The target is a STAS domain-containing protein from Pseudonocardia, and the binder is a nanobody, numbered sequentially along its chain.

Target sequence: MDDRDAKVVALPSLREYPGGTPLELRAVRPVPWLALLLMAGEIDLTNCFEMGSWVESHAADRVVVDLTCVELLAACGARRLAEAQETFRRRGSEMRVVVSGDPLQEQLLRVVGSFDLHGSVASACRER

Starting nanobody: EVQLVESGGGLVQAGGSLRLSCVASGITLDNNVNAWYRQPPGNERDWVATIYGDLKLYADSVKGRFTVSRDNAKNTLYLQMNSLEPEDTATYYCWDQERDIWGQGTLVTVSS

This is the structural model for those sequences.
Amino acid sequence: MDDRDAKVVALPSLREYPGGTPLELRAVRPVPWLALLLMAGEIDLTNCFEMGSWVESHAADRVVVDLTCVELLAACGARRLAEAQETFRRRGSEMRVVVSGDPLQEQLLRVVGSFDLHGSVASACRER
Amino acid sequence: EVQLVESGGGLVQAGGSLRLSCVASGITLDNNVNAWYRQPPGNERDWVATIYGDLKLYADSVKGRFTVSRDNAKNTLYLQMNSLEPEDTATYYCWDQERDIWGQGTLVTVSS
Repeated sequence: MDDRDAKVVALPSLREYPGGTPLELRAVRPVPWLALLLMAGEIDLTNCFEMGSWVESHAADRVVVDLTCVELLAACGARRLAEAQETFRRRGSEMRVVVSGDPLQEQLLRVVGSFDLHGSVASACRER
Repeated sequence: EVQLVESGGGLVQAGGSLRLSCVASGITLDNNVNAWYRQPPGNERDWVATIYGDLKLYADSVKGRFTVSRDNAKNTLYLQMNSLEPEDTATYYCWDQERDIWGQGTLVTVSS
């Protein structure tokens, strides 16, 4: 993957995905070594592949996936995040996940993979 | 148009404090990444602090001494600098990531 093409070039419509459940995706880079990936809405079979591909398109020493505004996380979405984490590990990057506080979301993530889970964006961004 | 204007720089004695301001016009700072950078004399521009919502990040050299904040009602970014050292001498710039714009800079000189 060419890292030059990994920047956020075009976000999907904030409230529309083709065929789908509304999911908002936004990337910010608070500092050059950190990509903060914000998600809001629902992640399910209609959008989990595109969500996973979008996550993997970002290049940074640390990638923080913020699920605090994700109202529904289906298993396919959690599995796509686990795949993204493995891709980042192979690139020498680190992925961290911020959970919404919903026990079901957190339990799903723990069942699907070995994520580095954080209760806040601040925690996920600072521990260095 | 879109503009960032820094102020509050000046000469201060080591151990002293200054507060820098960056007033934005033509854009709203809310829900955006803003940062302070500094350029010491004869050196490259270095990152100092970033604010995004409640997230505040600092370079190791300024942690515990500097605080970044934002007043959305005044559309202004602040940098509170305490316990200043001569090594903090630099031109300080504010930055808006979304528009990739910089202010003109404000000079801070810290004397021994």

All structures and effects on binding described here come from computation, not experiment.

## Trial 1: E98T

With E98T in CDR3, the binder is predicted to grip the target about as tightly as the starting design does. Neither glutamate nor threonine makes a lasting contact here, which probably explains the indifference. The starting sequence remains the working design.

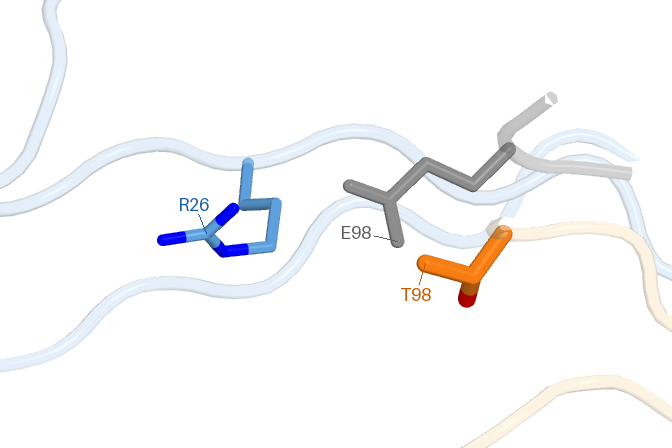
E98T near target R26, with the old side chain gray, the new one orange and target residues blue, as in all the close-ups. These views use one predicted model apiece and draw its polar contacts as dashes; the discussion ignores those that don't recur across predictions.

## Trial 2: Y52M and L57F

Given Y52M and L57F in CDR2, the model expects improved binding. Y52 lies against target V28, L36 and L38, whereas methionine keeps L36 and reaches V9, P30 and C125. At 57, phenylalanine keeps target V31 and trades C125 for W33 and L34.

A flexible chain and an aromatic ring plausibly suit this hydrophobic surface. However, the binder also shifts and its L55 leaves target P30, so neither substitution can be credited alone. Both are carried forward.

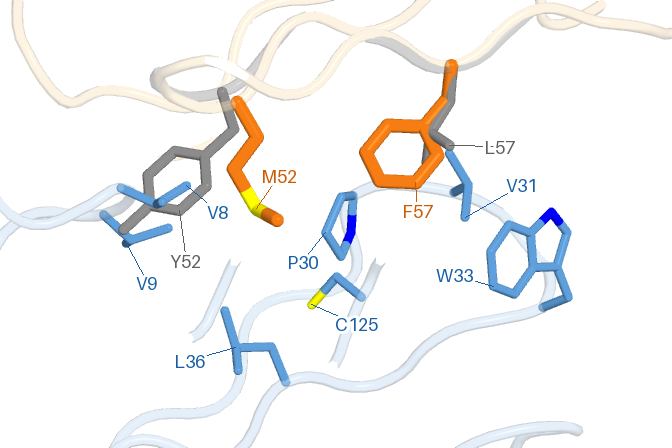
Y52M and L57F, with the old binder laid onto the new pose, among target V9, P30, V31, W33, L36 and C125.

## Trial 3: G53L and F57W

Set against the working design, the G53L and F57W variant is indistinguishable in predicted binding. In CDR2, G53 only grazes target V8, and leucine only grazes K7 and L11. Tryptophan keeps the contacts of F57 and adds target P30, C125 and E127, yet the wider coverage brings no net gain. Neither is kept.

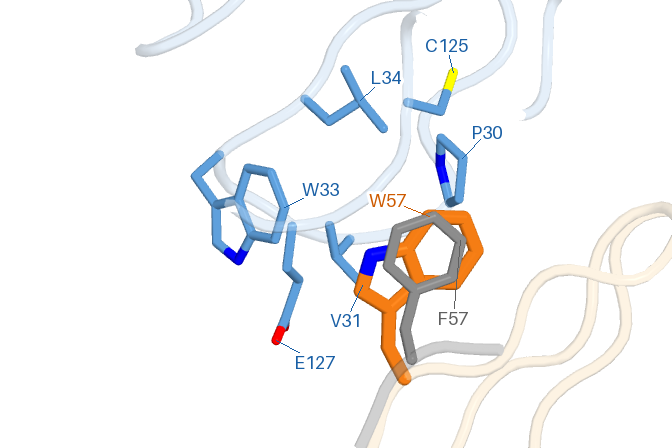
F57W with target P30, V31, W33, L34, C125 and E127.

## Trial 4: L55F

Once L55F is made in CDR2, the binder is expected to hold the target far more loosely. Leucine rests against A122 in a target helix, and with phenylalanine the model cannot place the binder reliably. The ring may be the wrong shape for this spot, so leucine stays.

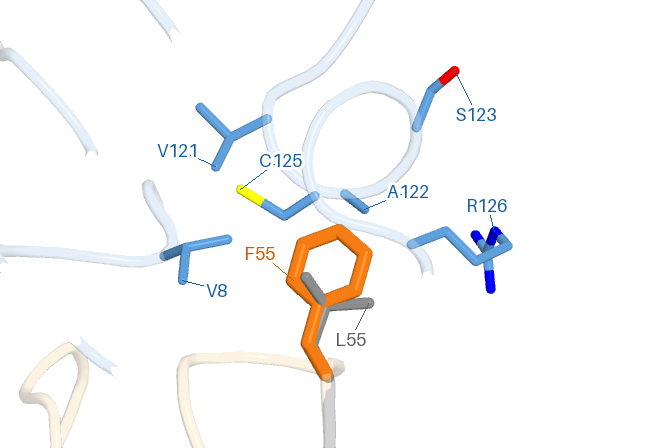
L55F laid onto the earlier design's pose, near target V121, A122, C125 and R126.

## Trial 5: N31G

Given N31G in CDR1, predicted binding is essentially unaltered. Asparagine brushes target K7, V8 and A10, while glycine forms a main-chain hydrogen bond with A10.

Elsewhere, binder L55 gains target V121, F57 gains P30, and E98 forms a salt bridge with R26. Binder V33 loses target P30, though, and F57 loses W33. These changes may simply cancel, and N31 is retained.

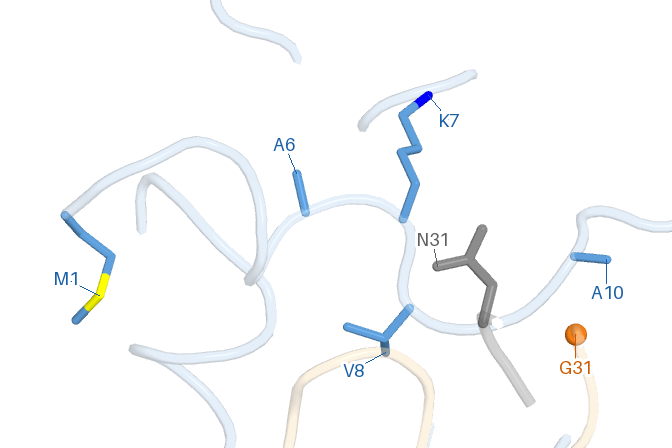
N31G beside target K7, V8 and A10.

## Trial 6: D54E

The D54E variant surpasses the working design in computed binding. This CDR2 substitution keeps the negative charge and lengthens the side chain by a methylene. Neither residue touches the target consistently, so the contacts do not explain the gain. E54 joins the working design.

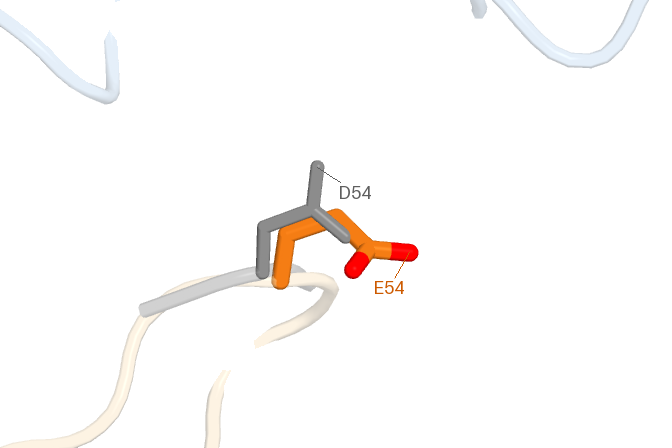
D54E, with no target residue close enough to be drawn.

## Trial 7: G53P and F57S

With G53P and F57S, the predicted grip is far weaker. G53 has no persistent contact, but F57 now lies against target V31, W33, C125 and E127. The variant has no dependable placement. Serine removes a broad nonpolar surface and proline restricts the CDR2 backbone, and either could be responsible. Both are discarded.

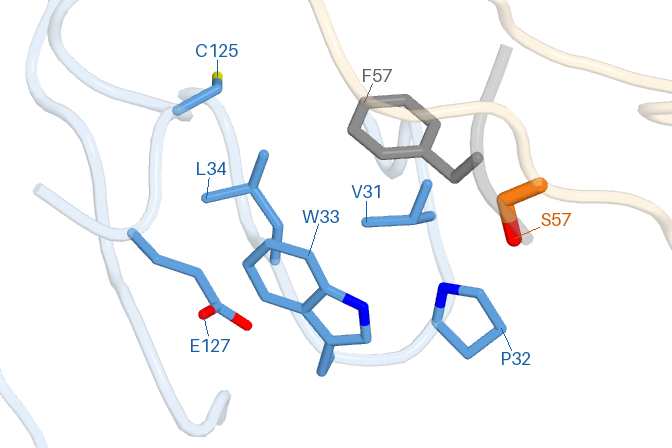
F57S with target V31, W33, C125 and E127.

## Trial 8: T50F and L55V

Given T50F and L55V in CDR2, the model expects greatly diminished binding. T50 hydrogen-bonds to the backbone of target P30 and nestles against P30 and V31, while L55 meets A122 and C125.

The variant's position on the target is uncertain. Phenylalanine adds bulk and lacks the hydroxyl, and valine shortens the reach toward the helix, so both are suspects. Neither is kept.

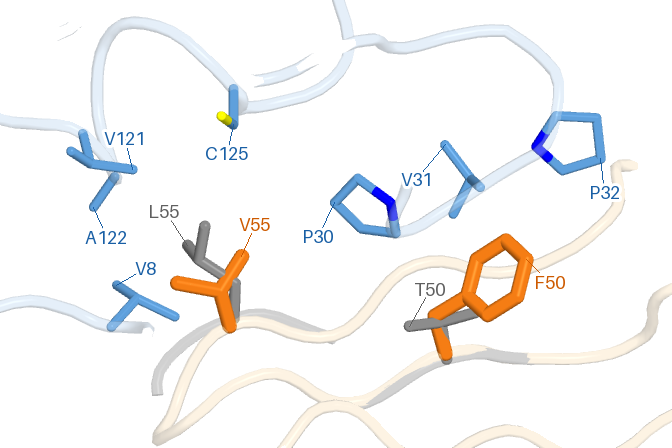
T50F and L55V laid onto the earlier design's pose, near target P30, V31, A122 and C125.

## Trial 9: V33A

The V33A variant matches the working design in predicted binding. This CDR1 residue touches target P30 as either valine or alanine, suggesting that a methyl group is enough to preserve that contact. Valine is left in place.

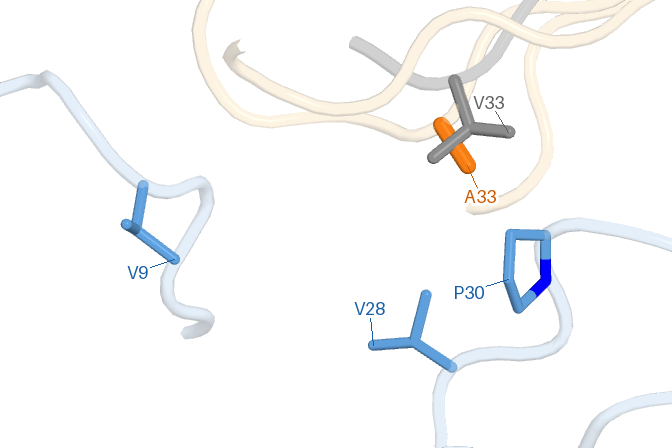
V33A with target V9, V28 and P30.

## Trial 10: M52V and L55V

Once M52V and L55V are made, the binder is predicted to hold on much more weakly. M52 spans target P30 and C125, L55 sits against A122 and C125, and the variant finds no convincing pose. Short, β-branched valines may not reach these surfaces. L55V also appears in trial 8 but is never tested alone, so its share is unclear. The pair is dropped.

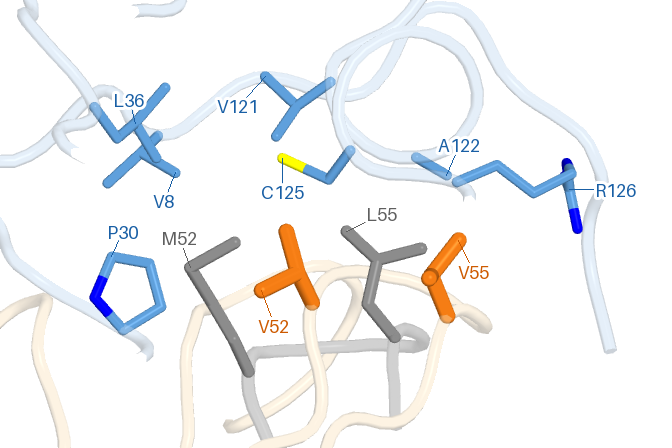
M52V and L55V among target P30, L36, A122 and C125.

## Trial 11: M52I and F57I

Given M52I and F57I, expected binding falls sharply. The working design uses M52 to reach target P30 and C125, and F57 to cover V31, W33, C125 and E127. With isoleucines, the model cannot settle on a binding mode. Both positions remain nonpolar, which suggests that shape matters for at least one of them. M52 and F57 stay.

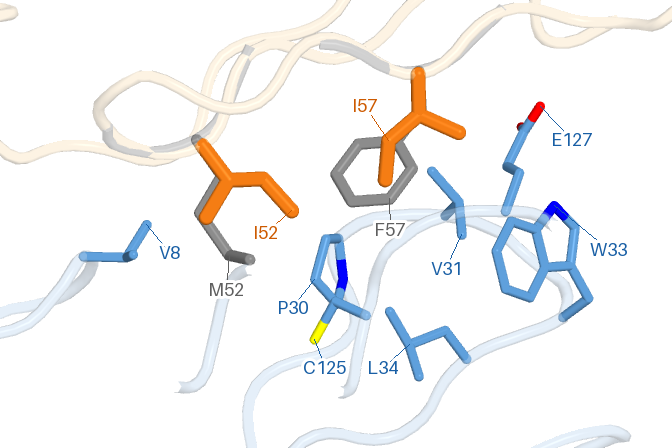
M52I and F57I laid onto the earlier design's pose, near target P30, V31, W33, C125 and E127.

## Trial 12: V33I

Compared with the working design, V33I gives superior predicted binding. Isoleucine keeps target P30 and extends to V9, although binder Q97 loses its hydrogen bond to the backbone of target R29. Since alanine and valine reach only P30 and perform alike, the added nonpolar contact is the likely benefit. I33 is carried forward.

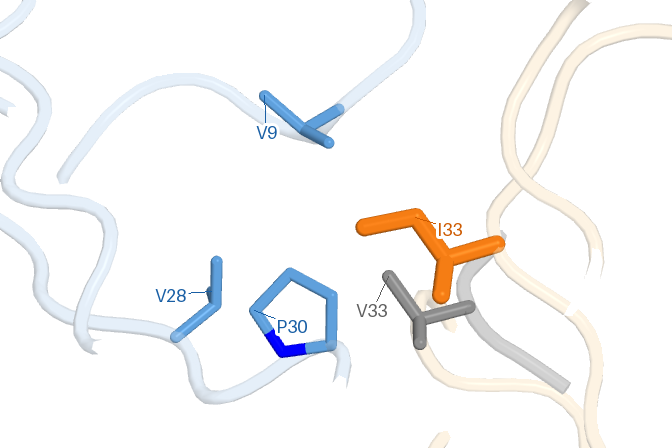
V33I with target V9, V28 and P30.

## Trial 13: T50S and Q97E

With T50S and Q97E, the binder is expected to grip more loosely. Serine keeps the hydrogen bond to target P30 but loses threonine's packing against P30 and V31. In CDR3, glutamate retains glutamine's contact with target V28 and adds a salt bridge to R26.

The pose shifts, and binder I33 gains target V28. The new charge pair is not enough to offset the costs, which may include the missing threonine methyl. Neither substitution is adopted.

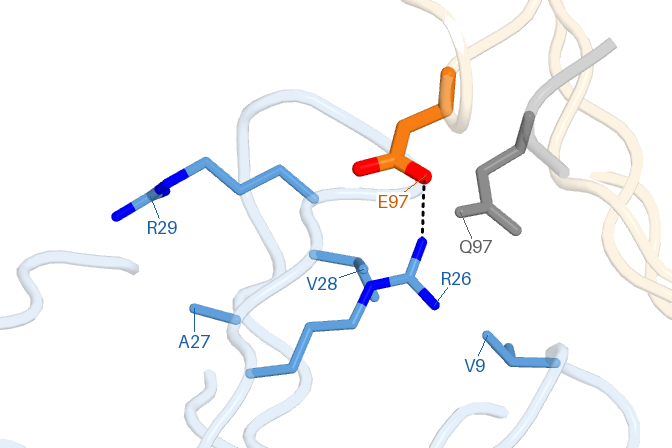
Q97E with target R26, V28 and R29.

## Trial 14: N34L

Given N34L in CDR1, the model expects diminished binding. Neither side chain engages the target steadily. Binder I33 gains target V28, while Q97 leaves V28 to lie against R29 and hydrogen-bond to its backbone. These changes do not clearly explain the loss, which may be an indirect effect on the loops. N34 stays.

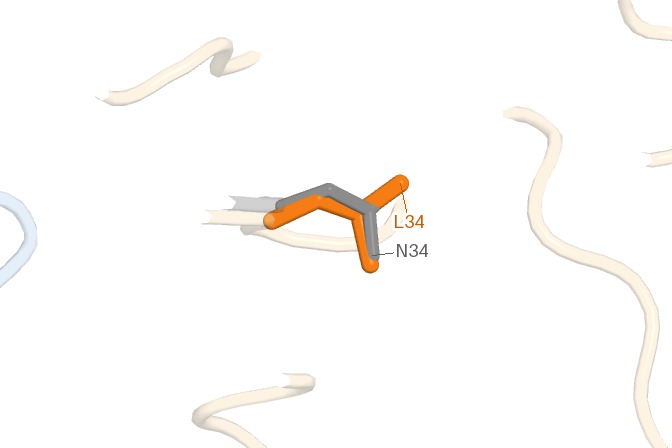
N34L, with no target residue near enough to be drawn.

## Trial 15: Q97I and E98T

The Q97I and E98T variant outperforms the working design in predicted binding. Glutamine at 97 touches target V28, whereas isoleucine settles against P30, a good match for a nonpolar side chain. E98 only skims target A10 and R26, while T98 makes a backbone hydrogen bond to R26. Binder E54 also gains target A122.

E98T alone was neutral in trial 1, but in a different background, so the credit cannot be divided. Both enter the working design.

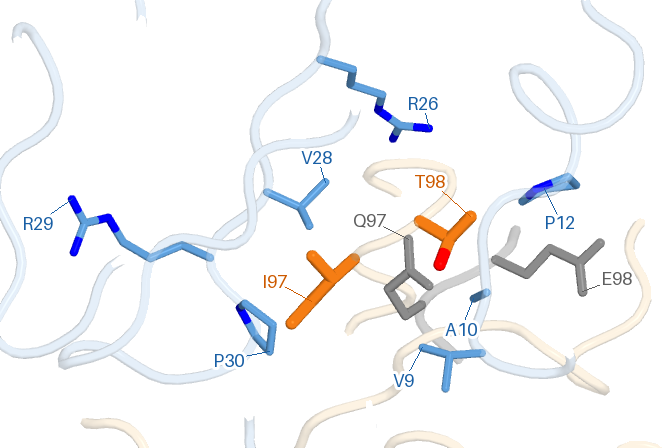
Q97I and E98T with target A10, R26, V28 and P30.

## Trial 16: L55F

Once L55F is made in this background, the predicted hold is far looser. Leucine now touches target A122, C125 and R126, but phenylalanine keeps only A122. Binder E54 loses both A122 and the salt bridge it has by now formed with target R126, and F57 loses C125. Together with trial 4, this suggests that the ring disturbs how CDR2 sits against the helix. Leucine is retained.

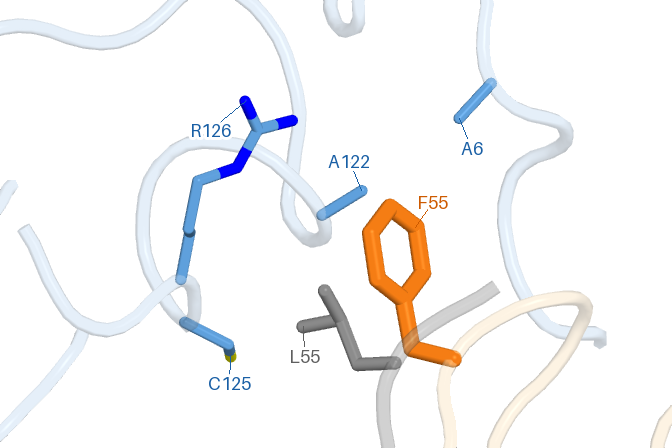
L55F with target A122, C125 and R126.

## Trial 17: N31I and L55W

Given N31I and L55W, the model expects much poorer binding. Position 31 stays peripheral, with asparagine brushing target V8 and A10 and isoleucine also skimming K7 and V9. Tryptophan keeps target A122 and R126 but loses C125.

Binder E54 again loses target A122 and its R126 salt bridge, and F57 loses E127. The resemblance to L55F points toward the large ring, though N31I may contribute. Both are set aside.

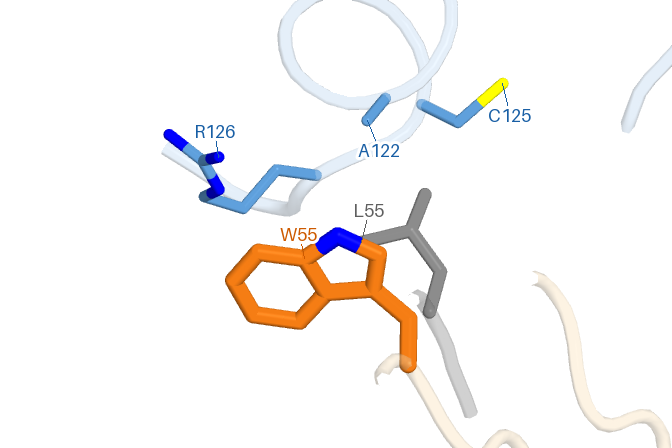
L55W with target A122, C125 and R126.

## Trial 18: I33R and I97Y

Against the working design, the I33R and I97Y variant is far inferior in computed binding. Both isoleucines rest against target P30. Arginine makes no stable contact, while tyrosine keeps P30 and adds V28. The binder shifts, and its E54 loses target A122 and the R126 salt bridge. A charge beside this nonpolar patch or the bulk of tyrosine could be the cause. The isoleucines stay.

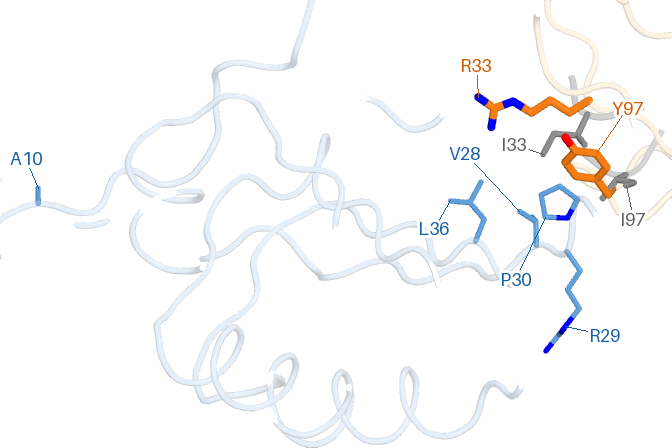
I33R and I97Y with target V28, R29, P30 and L36.

## Trial 19: F57L and T98E

With F57L and T98E, both returns to starting residues, the predicted grip is much weaker. Leucine keeps target V31 and E127 but loses W33 and C125. Glutamate gives up the backbone hydrogen bond to target R26 and lies against V8 and V9. Binder E54 also loses target A122 and its R126 salt bridge. Either reversal could account for the drop, and neither is kept.

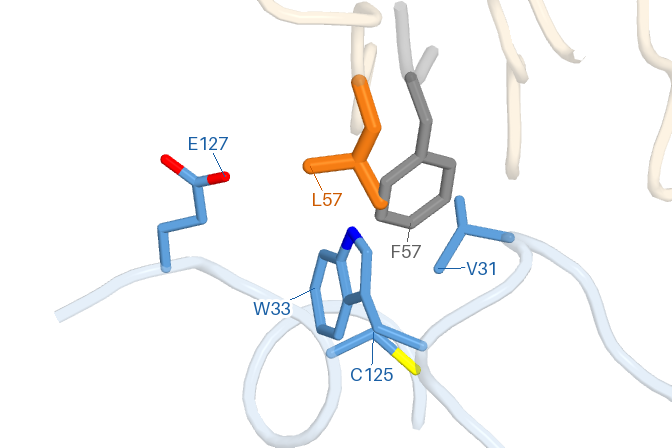
F57L with target V31, W33, C125 and E127.

## The final design and the target's preferences

The best design is the one from trial 15, carrying V33I, Y52M, D54E, L57F, Q97I and E98T. Its predicted binding is far better than that of the start, and its interface is modelled with confidence.

Final nanobody: EVQLVESGGGLVQAGGSLRLSCVASGITLDNNINAWYRQPPGNERDWVATIMGELKFYADSVKGRFTVSRDNAKNTLYLQMNSLEPEDTATYYCWDITRDIWGQGTLVTVSS

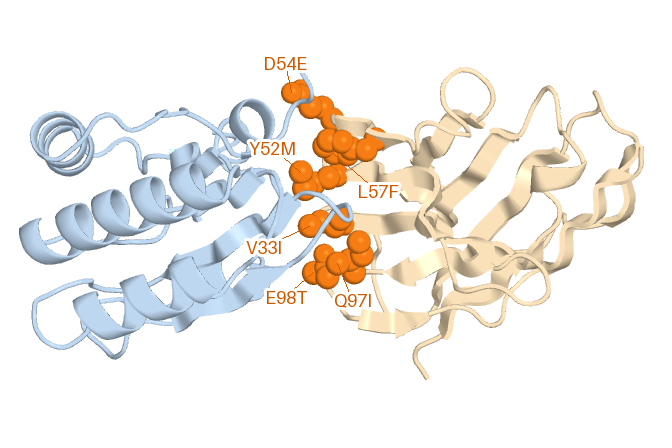
The whole final complex, with the target pale blue, the binder pale orange and side chains that differ from the start as orange spheres.

The predictions favor a closely fitted, largely nonpolar surface around the target's P30–W33 loop and the helix bearing A122 and C125. Binder I33, M52 and I97 surround target P30, with flexible M52 also reaching V9 and C125. Small, hydroxyl-bearing T50 hydrogen-bonds to the P30 backbone, and framework W47 covers target V31 and P32.

Position 57 does best with an aromatic ring against target V31, W33 and C125, and phenylalanine suffices. Position 55 favors leucine against the helix. Polar contacts complete the interface: binder E54 pairs with target R126, framework K63 pairs with E127, and T98 makes a backbone hydrogen bond to R26.

The predictions argue most clearly against phenylalanine at 55, and also against leucine at 34. On the weaker evidence of paired substitutions, they disfavor tryptophan or valine at 55, β-branched residues at 52, nonaromatic residues at 57, phenylalanine or serine at 50, and arginine at 33. Throughout, they favor side chains that fit without costing their neighbors contacts, since extra contacts alone do not reliably help.